The target is a thioesterase domain-containing protein from Lotharella globosa, possibly just one domain of it.

Target sequence: MAAVAVQDLLDPDRNTCYGCGPHNREGLRLKSYWQDDCINEGKRGEELGDGSLGSCRASFLAKPHMNGGSPEITYGGIIASIVDCHGINTARAFITRSQGLVLGESSGSAPQIWCVTKSLRVDYRRPTPVGIPIELTARVTKTEKKNRIIHVKIKVESVDSKGNRKHTATGFVTAVRIKPRISKL

Starting antibody Fv, numbered sequentially along each chain: VH: EVQLVQSGAEVKKPGESLKISCKGSGYVFTKVLIGWVRQMPGEGLEWLGIIHPGNSETKYSPSFQGQVTISVDKSINTAYLHWSSLKASDTAMYFCARAISLVSRSGRIGWVLHPWGQGTLVTVSS VL: EIQMTQSPSTLSASVGDRVTITCRASQSIDDGLAWYQQKPGKAPKLLIYKASSLVSGVPSRFSASGSGTEFTLTISGLQPDDFATYYCQQSYRRTIAFGQGTKVEIK

Structure prediction before any mutation:
């Protein structure tokens, strides 16, 4: 049975994001998965003070048309887009998990947690090749105001067919939890 | 420090019942799965099953389905492996371990075992 | 059912050697593979998870690679503490299956 992506916890008719909306046929449809990261507890210096441990993982394959003017190199804006969405969904997963809910096992009635990006920063280190998997690993690094503001750090790596990794970018997302407006046509 | 401490060695006769324990400390017991692994003398590692301590949901290896019962008492942070009627072929070292949920690149859930308890030697002989 | 096959079953080596242990899965498991070390009378110890991620505190002479069906564990500059039995384990699709083990012995 496949894991449930964080993006799939939202109503798909409402989650139409270009970067990660599950049913947006014109979009990137990024999927982020929460996983336990308690193997190296307390040893990375980035651990949260409340004892919550975990990370989100996403994989993305850049198609040839997503190039940055060199056919082999992924457009930096694509990298920023998947970093942004992965960061936001990491924040949503963290909030859901901090409420004691199980992630990744089923798509039952999950709370509808909405976040927006307050800031996005991407530090590019190396070109990210088109046509090989791009892995994003994200962790919450700081929370403020009872989880209303969540800071997320994202490592971007390219992964070749033998599993060798190159760190190509680092992302920083500040997410703010919002109460979505109920609107009528 | 995360620790799993298992109950002591057991010497039993065929047909007797047995329940061995695994007590977790240093972490939130209900947030992390517990797995059980058997190692027969001189042999490799065999997975028996896994339990979610928060809701007692279990999954057994097909080879061991119906042969053992895995349970938990979350009020004392303890998991159990239970036989209702031991056989001589149950003689082995039994380990518990935290089962850490990881998601593969293709979105599949898998488990790795860390840390492990010290093991409980169970000897069943006439 | 995913079967894991290790090779070799036994490996004789000297201190300082570079040794490589291979693990093959009967079907693709992506990067869902772990490596364990076990010394006689002791519990196994996790060395590698997600095919190539080193557990904190494991010496850097241990490395691993692979994806899909073929995986390797490499020890560069074998030390006396490394003589042990090594197991691979698939961590894919809510099951656990171990390889049969590779015993690394002193030559």
């Amino acid at each position: 049975m496949a894991a449930v992506a964080v993006q799939d916890l939202l109503d798909p008719d409402r989650n139409t994001c270009y970067g990660c909306g599950p049913h947006n046929r014109e979009g990137l449809r990024l999927k982020s998965y929460w996983q336990d990261d308690c193997i190296n507890e307390g040893k990375r210096g980035e651990e949260l003070g409340d004892g919550s441990l975990g990370s989100c993982r996403a994989s993305f394959l850049a198609k040839p048309h997503m190039n940055g003017g060199s056919p082999e190199i992924t457009y930096g804006g694509i990298i920023a887009s998947i970093v942004d969405c992965h960061g936001i969904n990491t924040a949503r997963a963290f909030i859901t998990r901090s409420q004691g809910l199980v992630l990744g096992e089923s798509s039952g009635s999950a709370p509808q947690i909405w976040c927006v990006t307050k800031s996005l920063r991407v530090d590019y280190r190396r070109p990210t090749p088109v046509g090989i998997p791009i892995e994003l690993t994200a962790r919450v690094t700081k929370t403020e105001k009872k989880n209303r503001i969540i800071h997320v750090k994202i490592k971007v790596e390219s992964v070749d067919s033998k599993g060798n990794r190159k760190h190509t970018a680092t992302g920083f997302v500040t997410a703010v939890r919002i109460k979505p407006r109920i609107s009528k046509l | 420090e995360v620790q799993l401490v298992q109950s002591g060695a057991e010497v039993k006769k065929p047909g007797e019942s047995l329940k061995i324990s695994c007590k977790g400390s240093g972490y939130v017991f209900t947030k992390v799965l517990i797995g059980w692994v058997r190692q027969m003398p001189g042999e490799g590692l065999e997975w028996l099953g896994i339990i979610h301590p928060g809701n007692s949901e279990t999954k057994y290896s097909p080879s061991f389905q119906g042969q053992v019962t895995i349970s938990v008492d979350k009020s004392i942070n303890t998991a159990y492996l239970h036989w209702s009627s031991l056989k001589a072929s149950d003689t082995a070292m039994y380990f518990c371990a935290r089962a850490i949920s990881l998601v593969s690149r293709s979105g599949r859930i898998g488990w790795v075992l860390h840390p492990w308890g010290q093991g409980t030697l169970v000897t069943v002989s006439s | 059912e995913i079967q894991m096959t290790q090779s070799p079953s036994t490996l004789s080596a000297s201190v300082g050697d570079r040794v490589t242990i291979t693990c093959r899965a009967s079907q693709s498991i992506d990067d869902g593979l772990a490596w364990y070390q076990q010394k006689p009378g002791k519990a196994p110890k996790l060395l590698i998870y997600k095919a190539s991620s080193l557990v904190s505190g494991v010496p850097s002479r241990f490395s691993a690679s692979g994806s899909g069906t073929e995986f390797t564990l490499t020890i560069s500059g074998l030390q006396p503490d490394d003589f042990a039995t090594y197991y691979c384990q698939q961590s894919y699709r809510r099951t656990i299956a171990f390889g049969q083990g590779t015993k690394v012995e002193i030559k």

Every structure and outcome here is a computed prediction, and none has been tested experimentally.

With heavy Arg108→Lys / light Lys50→Phe / light Ser56→His in place, the target is predicted to be engaged better than by the starting design. In CDR-L2, light Lys50 only grazes target Gln35 and Arg57, whereas Phe packs against both and removes a positive charge near that arginine. Light His56 keeps the serine's backbone hydrogen bond and packing with target Asn40, and also reaches Lys43. Heavy 108, in CDR-H3, has little contact either way. Elsewhere, heavy Leu102 gains contact with target Ile39, and heavy Arg105 with Ser59. The light edits look like the useful ones, but none is isolated. All three go into the parent sequence.

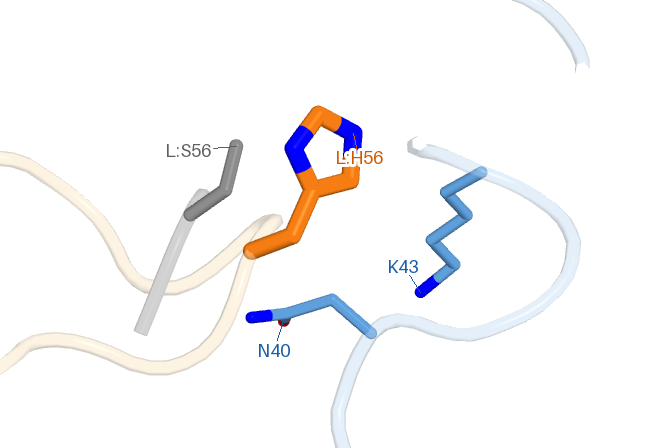
Light Ser56→His beside target Asn40 and Lys43, with the old side chain gray, the new one orange and target residues blue. Throughout, dashed lines are the polar contacts of just the one model drawn; the discussion ignores those that don't recur across predictions.

Under light Val55→Leu, the modelled interface becomes weaker. Both side chains pack on target Ile39 from CDR-L2, but in the mutant heavy Leu102 loses its own contact with that residue, and heavy Lys31 comes near the like-charged target Arg97. The larger leucine may disturb a snug cluster around Ile39. Valine stays.

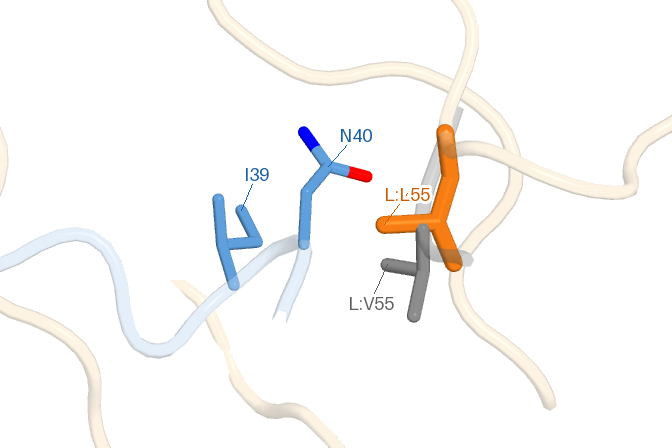
Light Val55→Leu with target Ile39 and Asn40.

Light Tyr49→Thr is predicted to weaken binding greatly, and no reliable pose emerges. This framework tyrosine packs on target Ile39 and hydrogen-bonds to Asn40. Threonine also has a hydroxyl, but is probably too short for either job. The parent sequence keeps Tyr49.

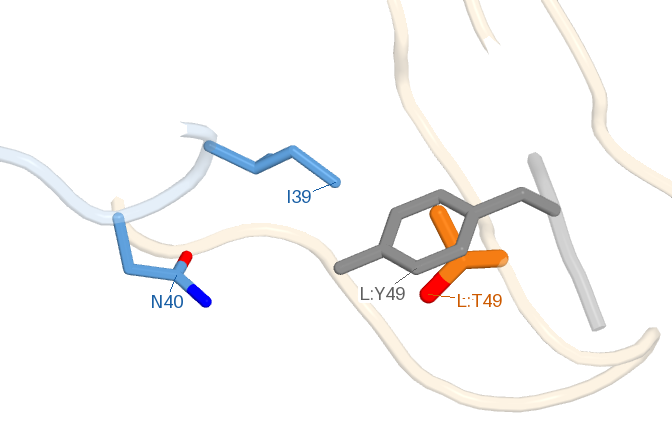
Light Tyr49→Thr with target Ile39 and Asn40.

With heavy Arg105→Val in place, the target is engaged better in the prediction than by the parent sequence. This CDR-H3 arginine forms a salt bridge with target Glu135, but also sits close to the positive Arg57 and Arg165. Valine gives up the bridge, still packs on target Ser59 and Glu135, and now packs on Arg57 too. Relief from repulsion plausibly outweighs the lost ion pair, so it pays to check a salt bridge's neighbors. Val105 is carried forward.

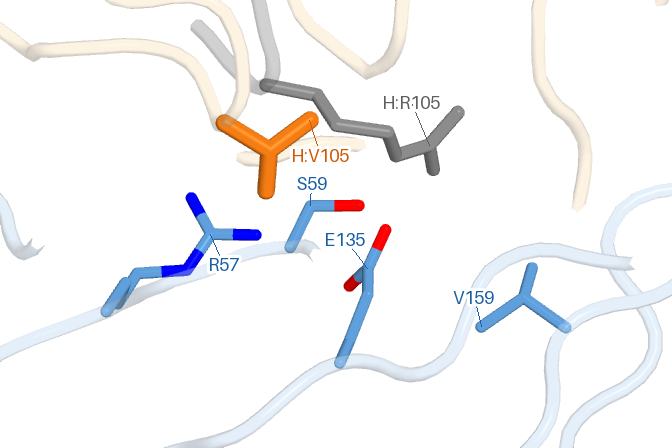
Heavy Arg105→Val among target Arg57, Ser59, Glu135 and Val159.

Under light Ser52→Tyr, the interface is expected to become stronger. The CDR-L2 serine hardly reaches target Arg165, while tyrosine packs against it and makes a hydrogen bond. Aromatic rings often pair well with arginine, and the extra reach seems to put that chemistry to use. Although heavy Ile100 loses its packing on target Ile39 in this model, the edit joins the parent sequence.

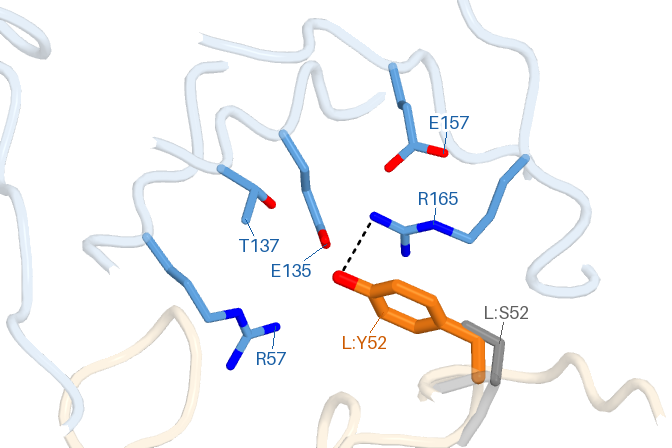
Light Ser52→Tyr with target Arg57, Glu135, Thr137, Glu157 and Arg165.

Heavy Val103→Ile / light Asp31→Glu / light Arg94→Lys strengthens predicted binding. Heavy Ile103, in CDR-H3, retains the packing on target Ala3 and Tyr33 and the backbone hydrogen bonds to Gln35 and Arg57, and adds contact with Gly104. Light Glu31, in CDR-L1, keeps the salt bridge to target Arg57 and now packs on it, though it remains near the like-charged Glu135. Light Lys94, in CDR-L3, keeps the bridge to target Glu105 and picks up Met1. Each edit preserves its chemistry and adds some packing, so the credit cannot be divided. All three are kept.

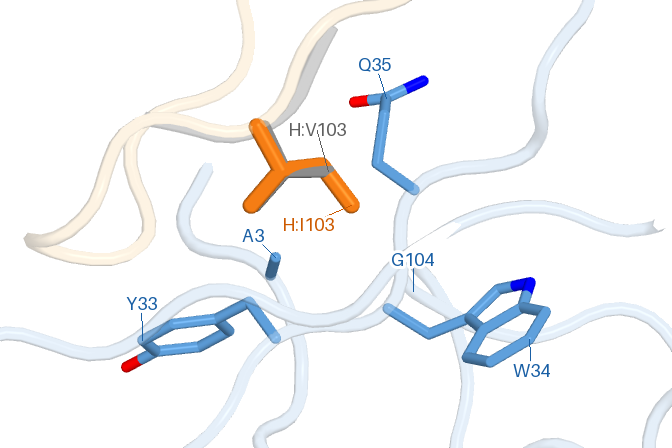
Heavy Val103→Ile with target Ala3, Tyr33, Trp34, Gln35 and Gly104.

With heavy Ile100→Met / light Tyr49→Asn / light Leu54→Asp in place, predicted engagement is far worse than for the parent sequence, with no dependable pose. In the parent, heavy Ile100 of CDR-H3 packs on target Cys38 and Ile39, while light Leu54 of CDR-L2 just brushes Arg44. Losing the light Tyr49 ring is a likely cause, given the threonine result, but the other edits may contribute. None is adopted.

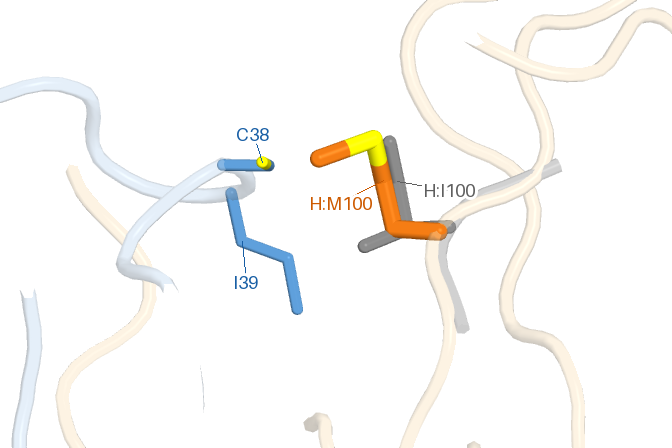
Heavy Ile100→Met, laid onto the parent's pose, with target Cys38 and Ile39.

Under heavy Ile109→Ser, the computed interface becomes weaker. This CDR-H3 isoleucine packs on target Ala2, Ala3 and Glu105. Serine keeps touching Glu105 and hydrogen-bonds to it, but loses the alanines. Light His56 also gains a hydrogen bond, to target Glu47. Apparently these polar contacts do not make up for the nonpolar packing at the target's N-terminus, and Ile109 remains.

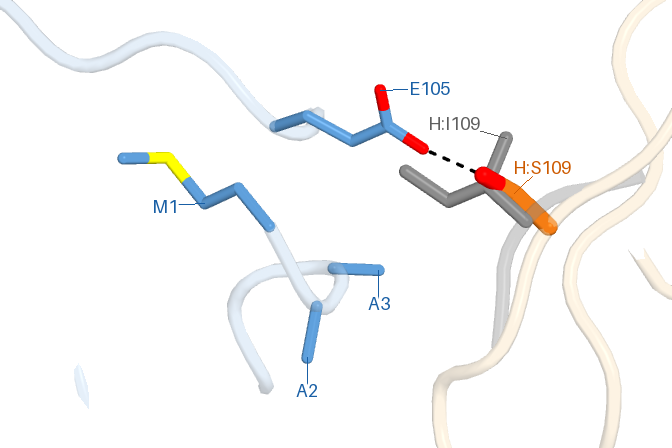
Heavy Ile109→Ser with target Met1, Ala2, Ala3 and Glu105.

Heavy Ser106→Tyr sharply weakens predicted binding, leaving the complex without a convincing pose. The CDR-H3 serine only skims target Tyr33, so lost contacts do not explain this. A large ring may not fit here, or may change the shape of the loop. The mutant is dropped.

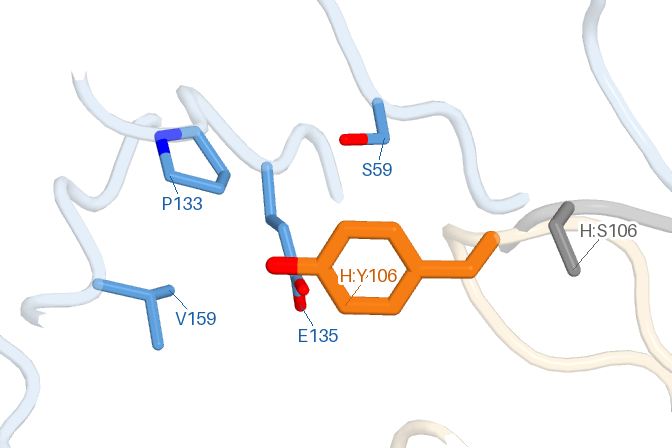
Heavy Ser106→Tyr, laid onto the parent's pose, with target Ser59, Pro133, Glu135 and Val159.

With light Tyr52→Phe in place, the target is predicted to be engaged about as well as by the parent sequence. Phenylalanine still packs on target Arg165 but cannot make the hydrogen bond, and heavy Ile103 loses its backbone bond to target Arg57. This suggests that the earlier gain over serine comes mainly from the ring. The parent sequence retains tyrosine.

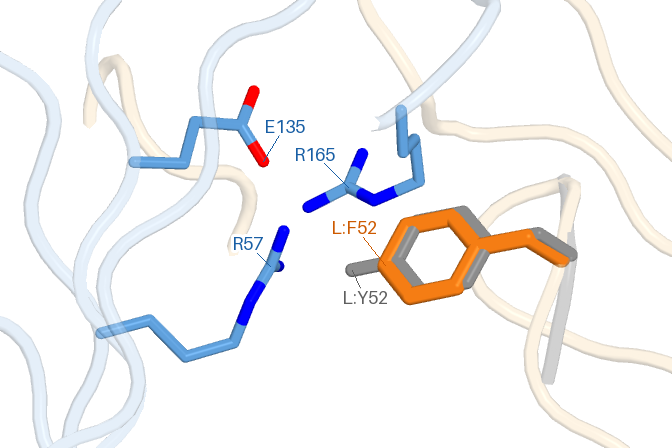
Light Tyr52→Phe with target Arg57, Glu135 and Arg165.

Under heavy Arg98→Asn / heavy Ile109→Arg / light Tyr49→Thr, the predicted interface becomes much weaker, and no pose can be trusted. Heavy Arg98, at the base of CDR-H3, normally forms a salt bridge with target Glu41 and a hydrogen bond to the Cys38 backbone. Asparagine lacks its charge and reach, and arginine at heavy 109 puts a charge where isoleucine covers the target's alanines. However, light Tyr49→Thr loses the pose even alone, so this mutant says little about either heavy edit. The parent sequence is unchanged.

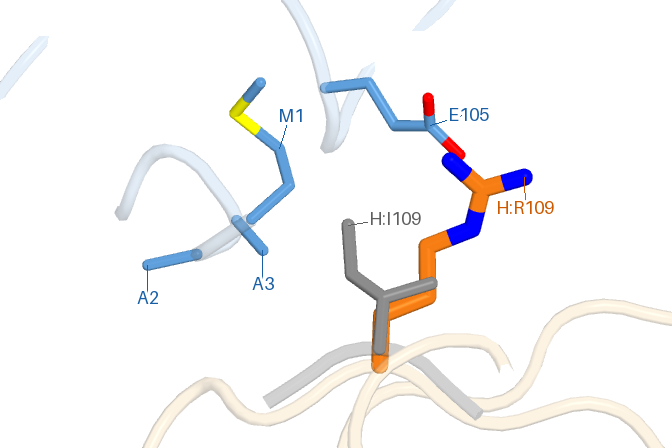
Heavy Ile109→Arg, laid onto the parent's pose, with target Met1, Ala2, Ala3 and Glu105.

Heavy Ser106→Thr leaves predicted binding essentially unchanged. Like serine, threonine makes only glancing contact with target Tyr33, and elsewhere light Glu31 stops packing on target Arg57. Set beside the tyrosine mutant, this suggests room for an extra methyl group but not a bulky ring. Serine is retained.

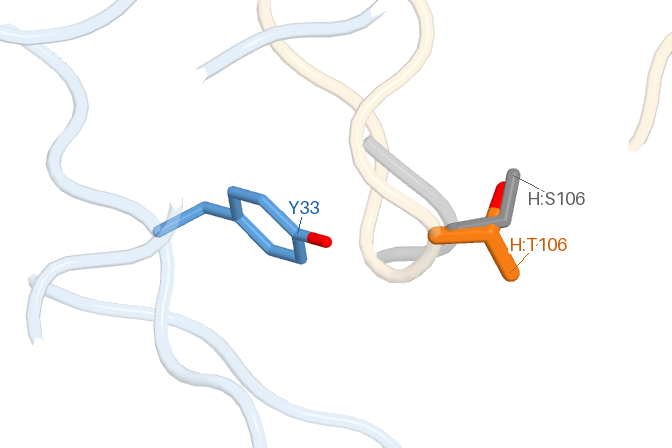
Heavy Ser106→Thr beside target Tyr33.

With heavy Ser104→Thr / heavy Val105→Glu / light His56→Ser in place, the target is engaged far worse in the model, and in a different pose. Heavy 104, in CDR-H3, goes from brushing target Tyr33 and Arg57 to brushing Asn147. Heavy 105 trades its packing on target Arg57, Ala58, Ser59 and Glu135 for a faint touch on Lys146. Light 56 loses Asn40 and Lys43 and has no stable target contact. In the old pose the glutamate would lie near target Glu135, so repulsion is a possible cause, though untested on its own. None of these edits is kept.

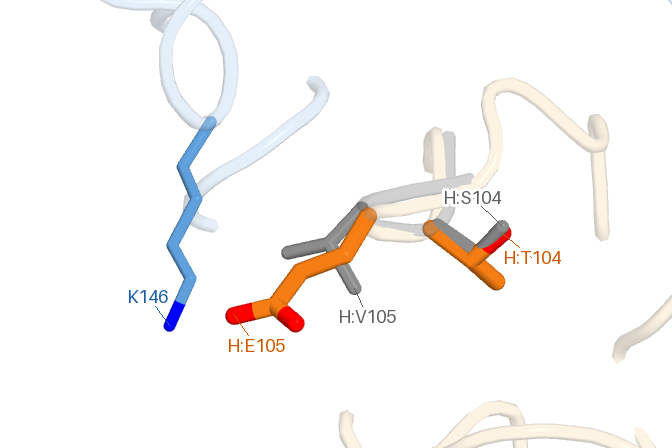
Heavy Val105→Glu / heavy Ser104→Thr near target Lys146, with the parent laid onto the new pose.

Under light His56→Asp, the interface is expected to become far weaker, with no well-defined pose. Histidine packs on target Asn40 and Lys43 and makes a backbone hydrogen bond to Asn40. An acid might seem a good match for the lysine, and the starting design holds its pose with serine here, so the contacts do not explain the size of the loss. Perhaps the site prefers a neutral residue. His56 stays.

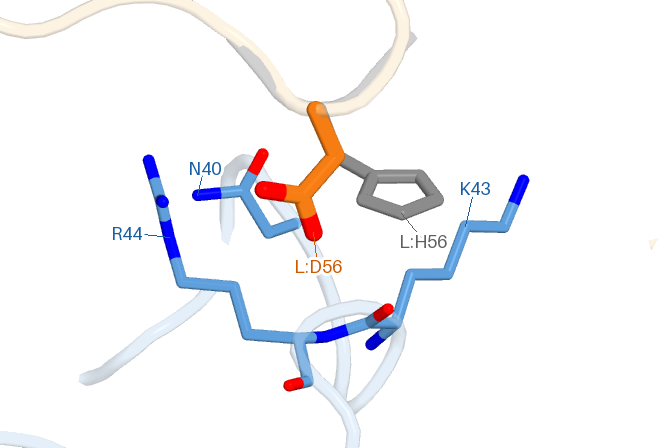
Light His56→Asp, laid onto the parent's pose, with target Asn40, Lys43 and Arg44.

Heavy Leu102→Asp greatly weakens computed binding, and the mutant finds no reliable pose. This CDR-H3 leucine packs on target Ile39. Aspartate would put a charge against that nonpolar side chain and near target Asp36, both of which are probably unfavorable. Leucine is kept.

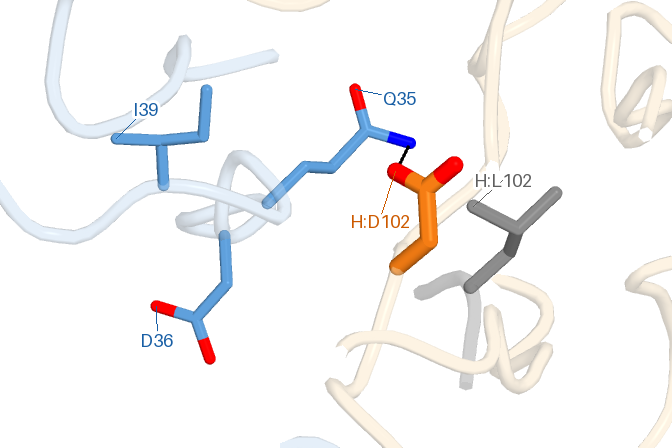
Heavy Leu102→Asp with target Gln35, Asp36 and Ile39.

The best design overall carries heavy Val103→Ile / Arg105→Val / Arg108→Lys and light Asp31→Glu / Lys50→Phe / Ser52→Tyr / Ser56→His / Arg94→Lys. It is predicted to bind far better than the starting design, with a confidently modelled interface.

Final sequence: VH: EVQLVQSGAEVKKPGESLKISCKGSGYVFTKVLIGWVRQMPGEGLEWLGIIHPGNSETKYSPSFQGQVTISVDKSINTAYLHWSSLKASDTAMYFCARAISLISVSGKIGWVLHPWGQGTLVTVSS VL: EIQMTQSPSTLSASVGDRVTITCRASQSIDEGLAWYQQKPGKAPKLLIYFAYSLVHGVPSRFSASGSGTEFTLTISGLQPDDFATYYCQQSYRKTIAFGQGTKVEIK

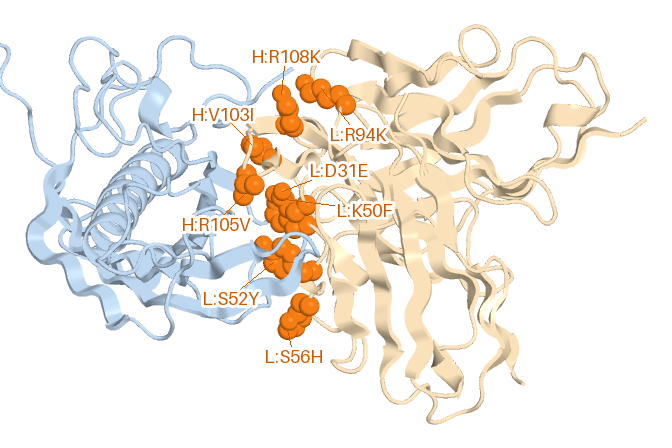
The whole final complex, target pale blue and binder pale orange, with side chains that differ from the start as orange spheres.

The predictions favor a close-fitting, largely nonpolar cluster around target Ile39, formed by heavy Ile100, Leu102, Val112 and His114 and light Leu46, Tyr49 and Val55. Next to it, light Tyr49 and His56 hold target Asn40, and heavy Arg98 pairs with Glu41. Around target Arg57 and Arg165, they favor uncharged packing: valine at heavy 105, an aromatic ring at light 52 and, less certainly, phenylalanine at light 50. The target's N-terminal alanines suit aliphatic side chains, especially at heavy 109, with Ile103 alongside. Backbone hydrogen bonds from heavy 101, 103 and 107 line up CDR-H3, while an acid at light 31 and a base at light 94 pair with target Arg57 and Glu105.

The changes to avoid, by these predictions, are a small residue at light 49, leucine at light 55, aspartate at heavy 102 or light 56, serine at heavy 109 and a bulky ring at heavy 106. At heavy 105, which faces both positive and negative target residues, arginine fares worse than valine, and glutamate is suspect too.